Scientist: The target is the C-type lysozyme inhibitor domain-containing protein from Psychrobacter.

Target sequence: MNTITKIATALPALALLSACATTTPTTPETTDTPAPEKVTAAYDRMAAAPYTCTDGSTIMAKQSINKKQVILNATLPKVKWTEQKLVLNGDVKGDVASYVNDSNPKAVYAWHMKGDKGIFAMKWASGQEYKVNCQL

Starting minibinder: QNIAEEMRERLGVSEEQLDVYADINRRFGLSEEYVESLAELFGVDPDEFVRLFRRYYREWLRRQ

Folding the sequences together gives this model.
């Protein structure tokens, strides 16, 4: 006789409904994050530069000694990144440094910097963009 | 060619830099907001930069 189980469970099946929201934590972890580029350049021991961005994001940036690579540590709430590491390759032309990571087939990432200002951008294969202006 | 010189003389942006942005734009796709942000980074008028860069990009594509 499982009558109680059926009725109560059916209602708490309602309770299981609460889990449909599932704040399941399972943000799809990592495979939608930037593809790893290797750190291939030499870096000094100076601290990464701490940028603050217009939407409240924060980006720590450290250029390689030869300026052809940059390591970012980005907290971008709108894209659900927390201390996301990203390595980008590029160069300095004039007084602007520009870096790209296009190793992820799902998105392209860019970082531009001049003086105390920076721009982070990414674009998904869908055509959706995220762009933020940052400063020291 | 004359566009690159105009951008260098009027806006202080070198052709080497324009080629970097042209290649990035080809890989991303042109967004007016993106180009305006680059103009702000250069410290130049965004409307002029957008207009001139779009002309530059069309010529750059033809050379590729």
């Amino acid at each position: 006789m499982n009558t109680i189980t059926k009725i109560a469970t059916a209602l708490p099946a309602l309770a299981l409904l609460s889990a449909c929201a599932t704040t399941t934590p399972t943000t799809p972890e990592t495979t939608d994050t930037p593809a790893p580029e290797k750190v291939t350049a030499a870096y000094d021991r100076m601290a990464a530069a701490p940028y603050t961005c217009t939407d409240g994001s924060t980006i720590m940036a450290k250029q390689s000694i030869n300026k052809k690579q940059v390591i970012l540590n980005a907290t971008l709430p709108k894209v659900k990144w927390t201390e996301q590491k990203l390595v980008l390759n590029g160069d300095v032309k004039g007084d602007v440094a520009s870096y790209v990571n296009d190793s992820n087939p799902k998105a392209v990432y860019a970082w531009h910097m001049k003086g105390d200002k920076g721009i982070f951008a990414m674009k998904w294969a869908s055509g959706q963009e995220y762009k933020v202006n940052c400063q020291l | 060619q004359n566009i690159a010189e105009e951008m260098r003389e009027r806006l202080g942006v070198s052709e080497e830099q324009l080629d970097v942005y042209a290649d990035i734009n080809r890989r991303f796709g042109l967004s007016e907001e993106y180009v305006e942000s680059l103009a702000e980074l250069f410290g130049v008028d965004p409307d002029e930069f957008v207009r001139l860069f779009r002309r530059y990009y069309r010529e750059w594509l033809r050379r590729q």

Colleague: All structures and binding effects here are computed predictions, not measurements.

Scientist: The first step is F28→M. In the binder's second helix, F28 lies against target V108, Y109, A110, M122 and K123, with a backbone hydrogen bond to K123. What happens?

Colleague: The variant far outperforms the start in silico and becomes the parent sequence. Methionine keeps all those contacts except Y109. Its flexible chain probably fits this patch better than a rigid ring.

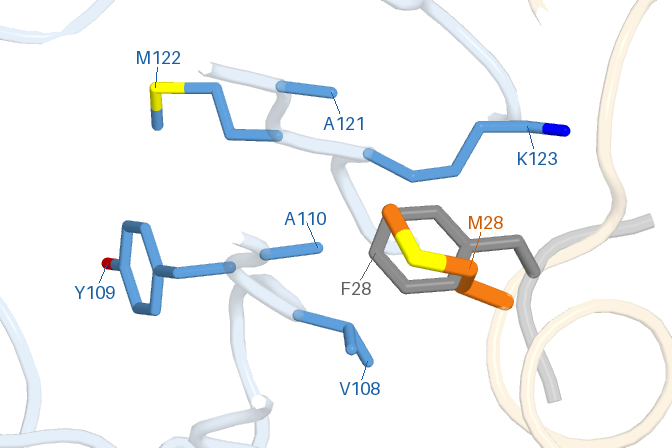
F28→M near target V108, A110, M122 and K123, with the old side chain gray, the new one orange and target residues blue. Each close-up shows one of several predicted models, with close polar atoms joined by dashes; some don't hold up in repeat predictions, and the text doesn't count them.

Scientist: What about Y34→N, in the third helix? The tyrosine hydrogen-bonds to target H112 and rests against it, A121 and K131.

Colleague: It is a much poorer predicted binder. Asparagine touches target K131 and bonds to E129 but loses H112 and A121, while binder M28 stops packing against target K123. It seems too short to replace the ring and its hydroxyl.

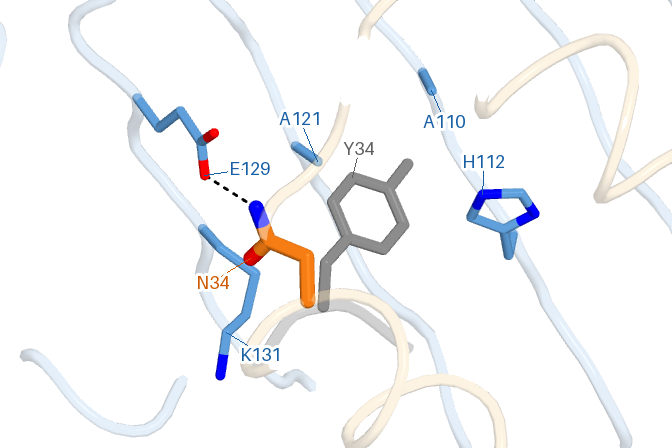
Y34→N beside target H112, A121, E129 and K131.

Scientist: Binder R27, in the second helix, touches target V100 and forms a salt bridge with D102. How does R27→P fare?

Colleague: It underperforms in silico. Proline contacts target V100, D102 and V108, but the salt bridge goes, as does the backbone bond from binder G29 to target K123. Lost charge and helix strain may outweigh gains elsewhere, including a salt bridge from binder E16 to target K93.

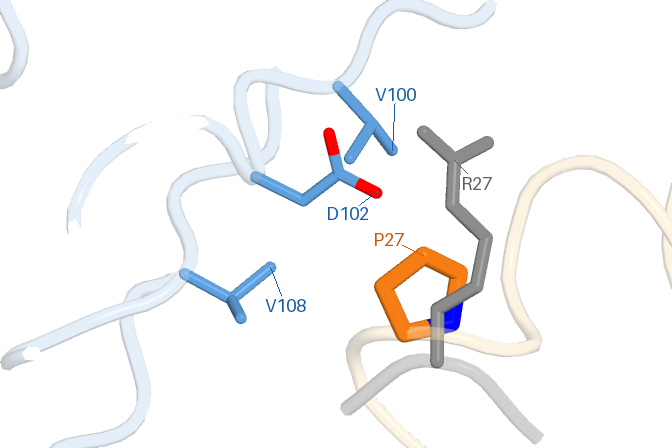
R27→P with target V100, D102 and V108.

Scientist: And M28→I? The methionine spans target V108, A110, M122 and K123.

Colleague: That substitution is predicted to weaken binding greatly. Isoleucine retains only target V108 and the backbone bond to K123. It is also hydrophobic, but its shorter, branched shape apparently cannot cover the patch.

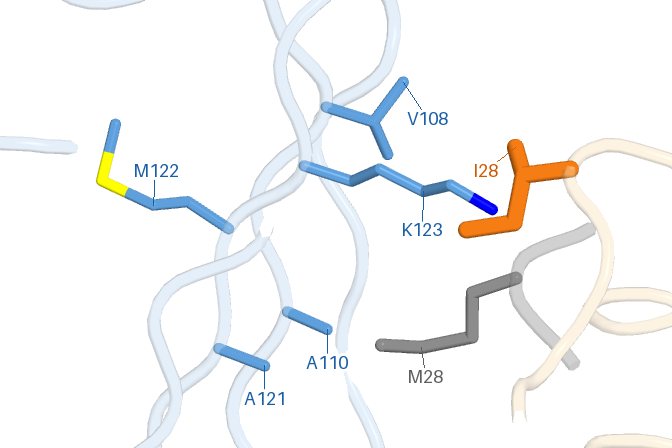
M28→I near target V108, A110, M122 and K123.

Scientist: L41→H changes a third-helix leucine nestled among target H112, K114, K117 and I119. What follows?

Colleague: The result is a poorer predicted binder. Histidine touches target K117, I119 and N133 and makes backbone-mediated hydrogen bonds with K117, G118 and C134. However, it leaves target H112 and K114, and binder Y34 loses its packing on H112. The polar bonds probably cannot repay the lost nonpolar contact.

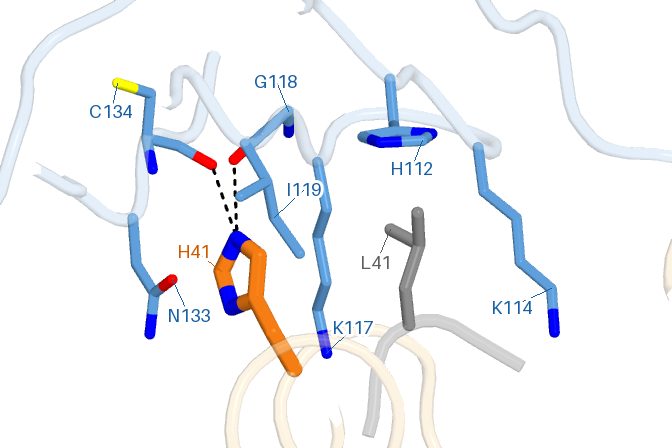
L41→H among target H112, K114, K117, I119 and N133.

Scientist: In the same helix, S37 touches target I119 and K131 and hydrogen-bonds to K131 and N133. What does S37→A do?

Colleague: It is predicted to weaken binding. Alanine preserves the packing but loses both hydrogen bonds, and binder E33 loses touch with target K131. That suggests the hydroxyl matters more than alanine's preference for helices.

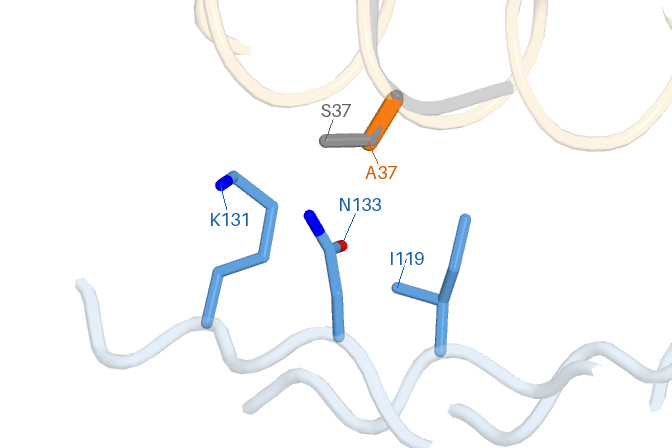
S37→A beside target I119, K131 and N133.

Scientist: How about E33→Y, a helical turn earlier, where glutamate leans on target K131?

Colleague: It underperforms badly in silico. Tyrosine still meets target K131, while binder F42 loses its backbone bond to target K114. A negative charge may suit the neighboring lysine, but the contacts don't explain so large a drop.

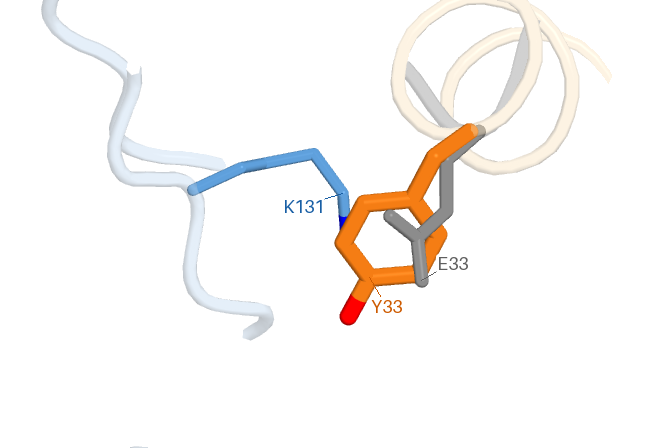
E33→Y next to target K131.

Scientist: Binder E16, in the second helix, only grazes target K93. What comes of E16→Y?

Colleague: A far poorer predicted binder, although tyrosine settles against target K93 and binder R27 adds packing with target D102. Losing an acid near the lysine might be responsible; the contacts alone give no reason.

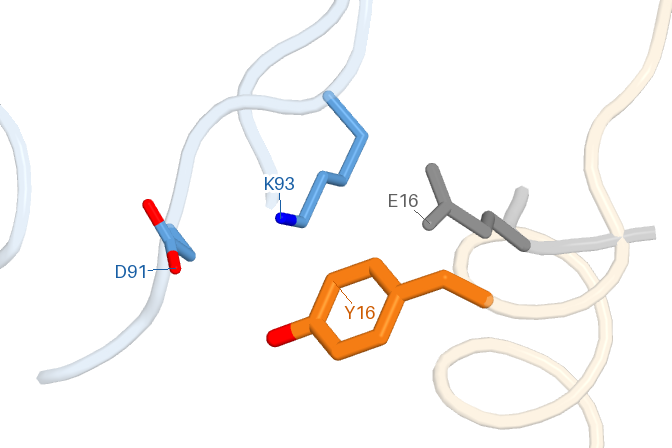
E16→Y with target D91 and K93.

Scientist: R27→Y replaces the arginine that touches target V100 and pairs with D102. How does it compare with the parent sequence?

Colleague: It is predicted to weaken binding sharply. The variant cannot be placed reliably, so its contacts are unknown. Tyrosine and proline both remove the positive charge, which suggests the salt bridge matters.

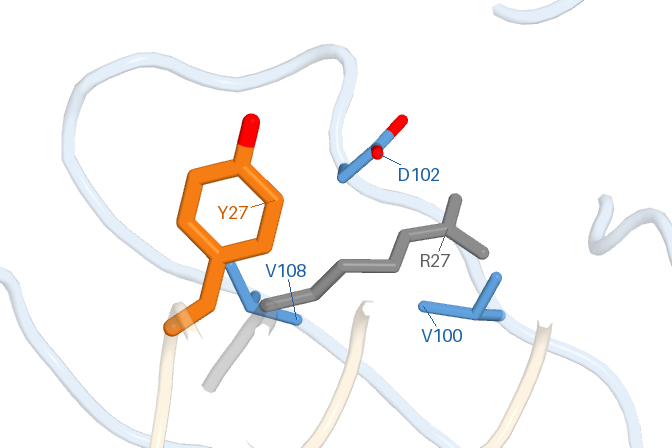
R27→Y near target V100, D102 and V108.

Scientist: And L41→K, at the leucine contacting target H112, K114, K117 and I119?

Colleague: This step underperforms by a wide margin in silico, with no dependable bound arrangement. Lysine would plausibly be repelled by target K114 and K117. As with histidine, polarity seems a poor exchange for leucine's hydrophobic surface.

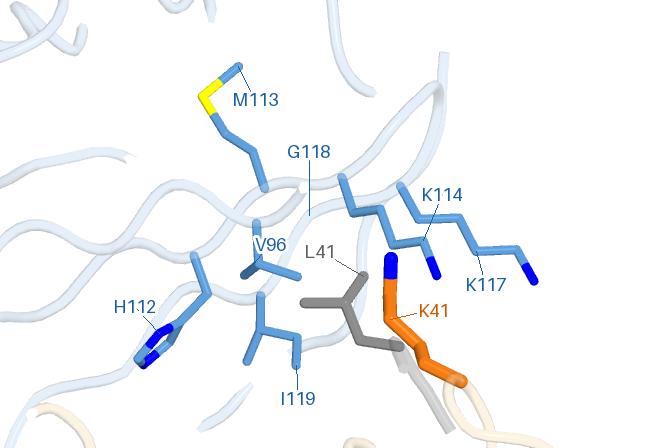
L41→K, laid onto the parent sequence's pose, with target H112, K114, K117 and I119.

Scientist: What does M28→V do where methionine reaches target V108, A110, M122 and K123?

Colleague: Valine makes a much poorer predicted binder. Like isoleucine, it holds only target V108 and the backbone bond to K123. Both branch close to the backbone, which likely limits their reach and suits a helix less well.

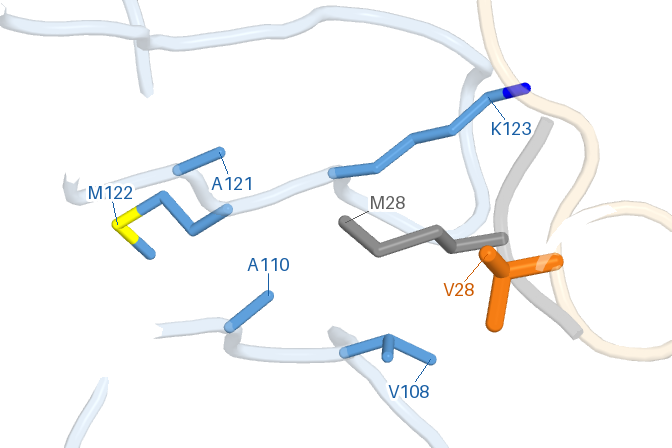
M28→V beside target V108, A110, M122 and K123.

Scientist: Binder S31, in the loop between the second and third helices, hydrogen-bonds to target E129. What about S31→Y?

Colleague: The substitution is predicted to weaken binding severely. Tyrosine lies against target E129 and K131 without that bond. Binder I24 loses target V100, and target K123 loses its packing with binder M28 and its bond to G29. The bulky ring may push neighboring residues out of position.

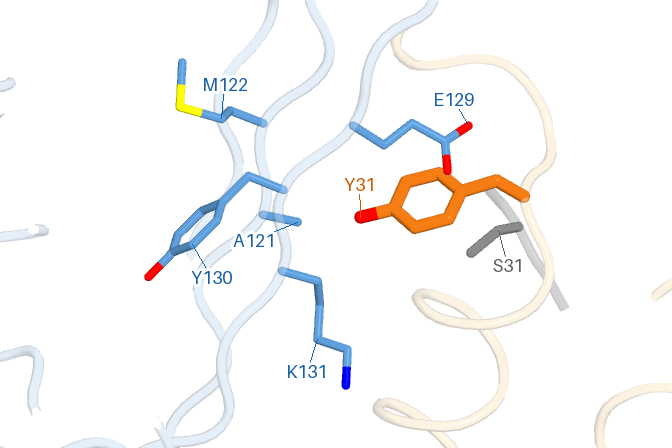
S31→Y near target E129, Y130 and K131.

Scientist: I24→T alters a second-helix residue resting on target V100. How does that go?

Colleague: It underperforms heavily in silico, and its placement is too uncertain to read contacts from. Threonine is smaller and more polar, so it probably gives up useful hydrophobic contact with the valine.

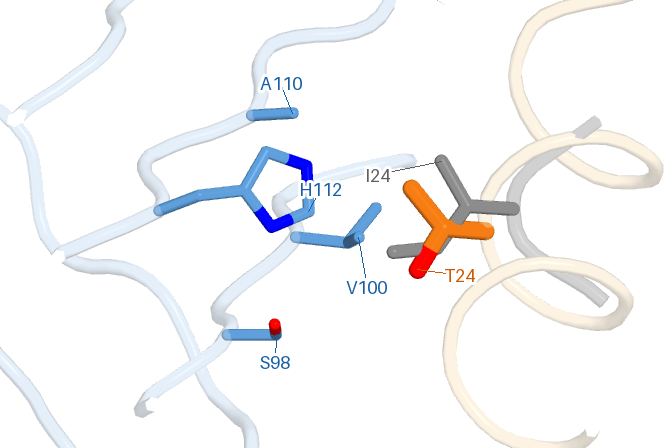
I24→T with target S98, V100, A110 and H112.

Scientist: In the binder's third helix, F42 touches target V96 and makes a backbone hydrogen bond to K114. What is the effect of F42→M?

Colleague: It is a better predicted binder and becomes the parent sequence, with M28 retained. Methionine keeps the backbone bond but loses target V96. Binder L41 gains target M113, while binder E33 sits near the like-charged target E129. Removing the ring may let the helix settle more comfortably.

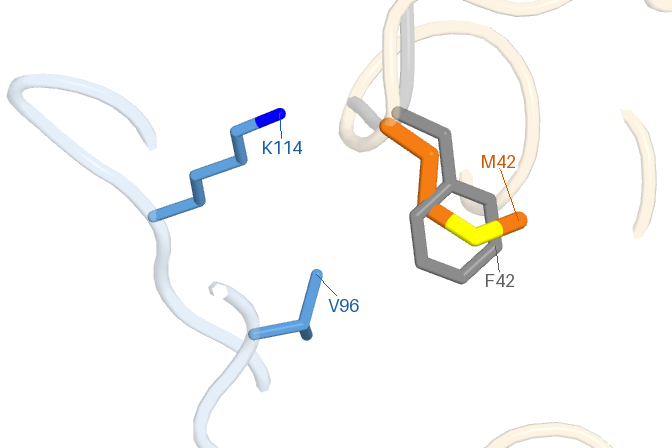
F42→M beside target V96 and K114.

Scientist: On this parent sequence, binder M28 still covers target V108, A110, M122 and K123. How does M28→I do now?

Colleague: It underperforms in silico. Isoleucine keeps target V108 and K123, including the backbone bond, but misses A110 and M122. Binder G29 also loses its bond to target K123, and binder S37 its packing on target K131. Insufficient reach again seems the likely cause.

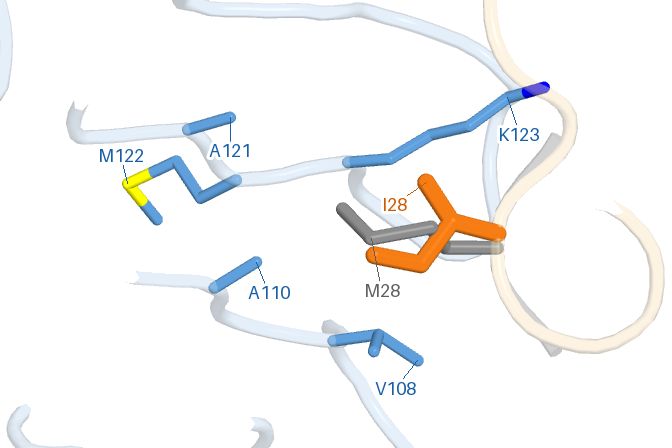
M28→I in the M42 background, near target V108, A110, M122 and K123.

Scientist: Binder V20, in the second helix, contacts target K93. What does V20→E bring?

Colleague: Predicted binding is essentially unchanged, so valine stays. Glutamate also touches target K93, but no salt bridge appears. Either side chain seems able to supply that contact, and a nearby opposite charge guarantees no gain.

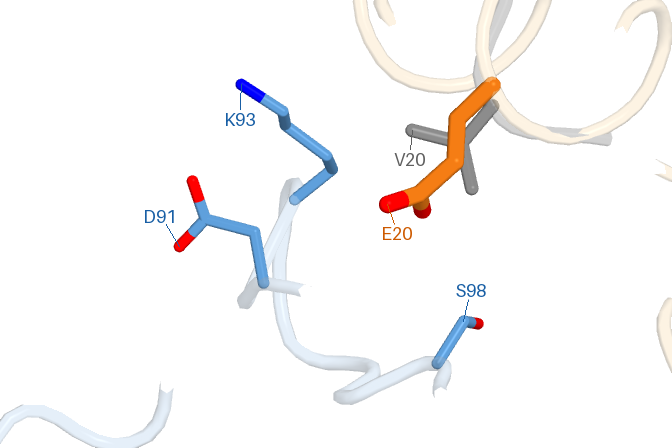
V20→E with target D91, K93 and S98.

Scientist: And M42→G, where methionine's contact is a backbone bond to target K114?

Colleague: It performs about equally in silico, and methionine stays. Glycine keeps the bond. Binder Q17 gains bonds to the target backbone at D95 and V96, while binder S37 loses target I119 and N133. These shifts may cancel, and the tie suggests F42→M helps mainly by removing the ring.

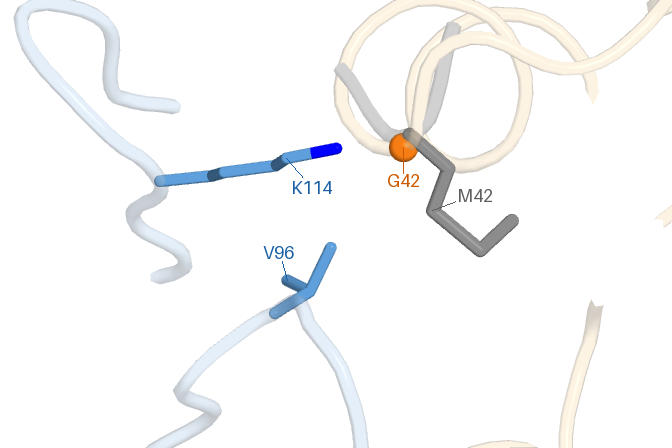
M42→G near target V96 and K114.

Scientist: Which design comes out best overall?

Colleague: F28→M/F42→M, a far better predicted binder than the start, with a confidently modelled interface.

Its sequence: QNIAEEMRERLGVSEEQLDVYADINRRMGLSEEYVESLAELMGVDPDEFVRLFRRYYREWLRRQ

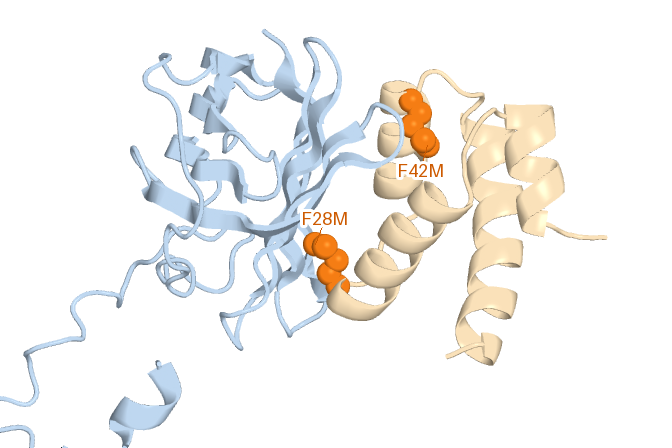
The whole final complex, target pale blue and binder pale orange, with the side chains of F28→M/F42→M as orange spheres.

Scientist: So what does this target want from a binder?

Colleague: The predictions favor well-fitted hydrophobic side chains against the target's strands: flexible, unbranched methionine at binder position 28 reaching target A110 and M122, isoleucine at 24 on target V100, and leucine at 41 by target H112 and I119. Around these they favor polar pairings: binder R27 with target D102, binder S31 with target E129, binder Y34 with target H112, and binder S37 with target K131 and N133.

Binder position 20 accepts valine or glutamate, and 42 accepts methionine or glycine. The predictions disfavor phenylalanine at 28 or 42, isoleucine or valine at 28, polar replacements at 24 or 41, proline at 27, a short side chain at 34, and tyrosine at 16, 27, 31 or 33.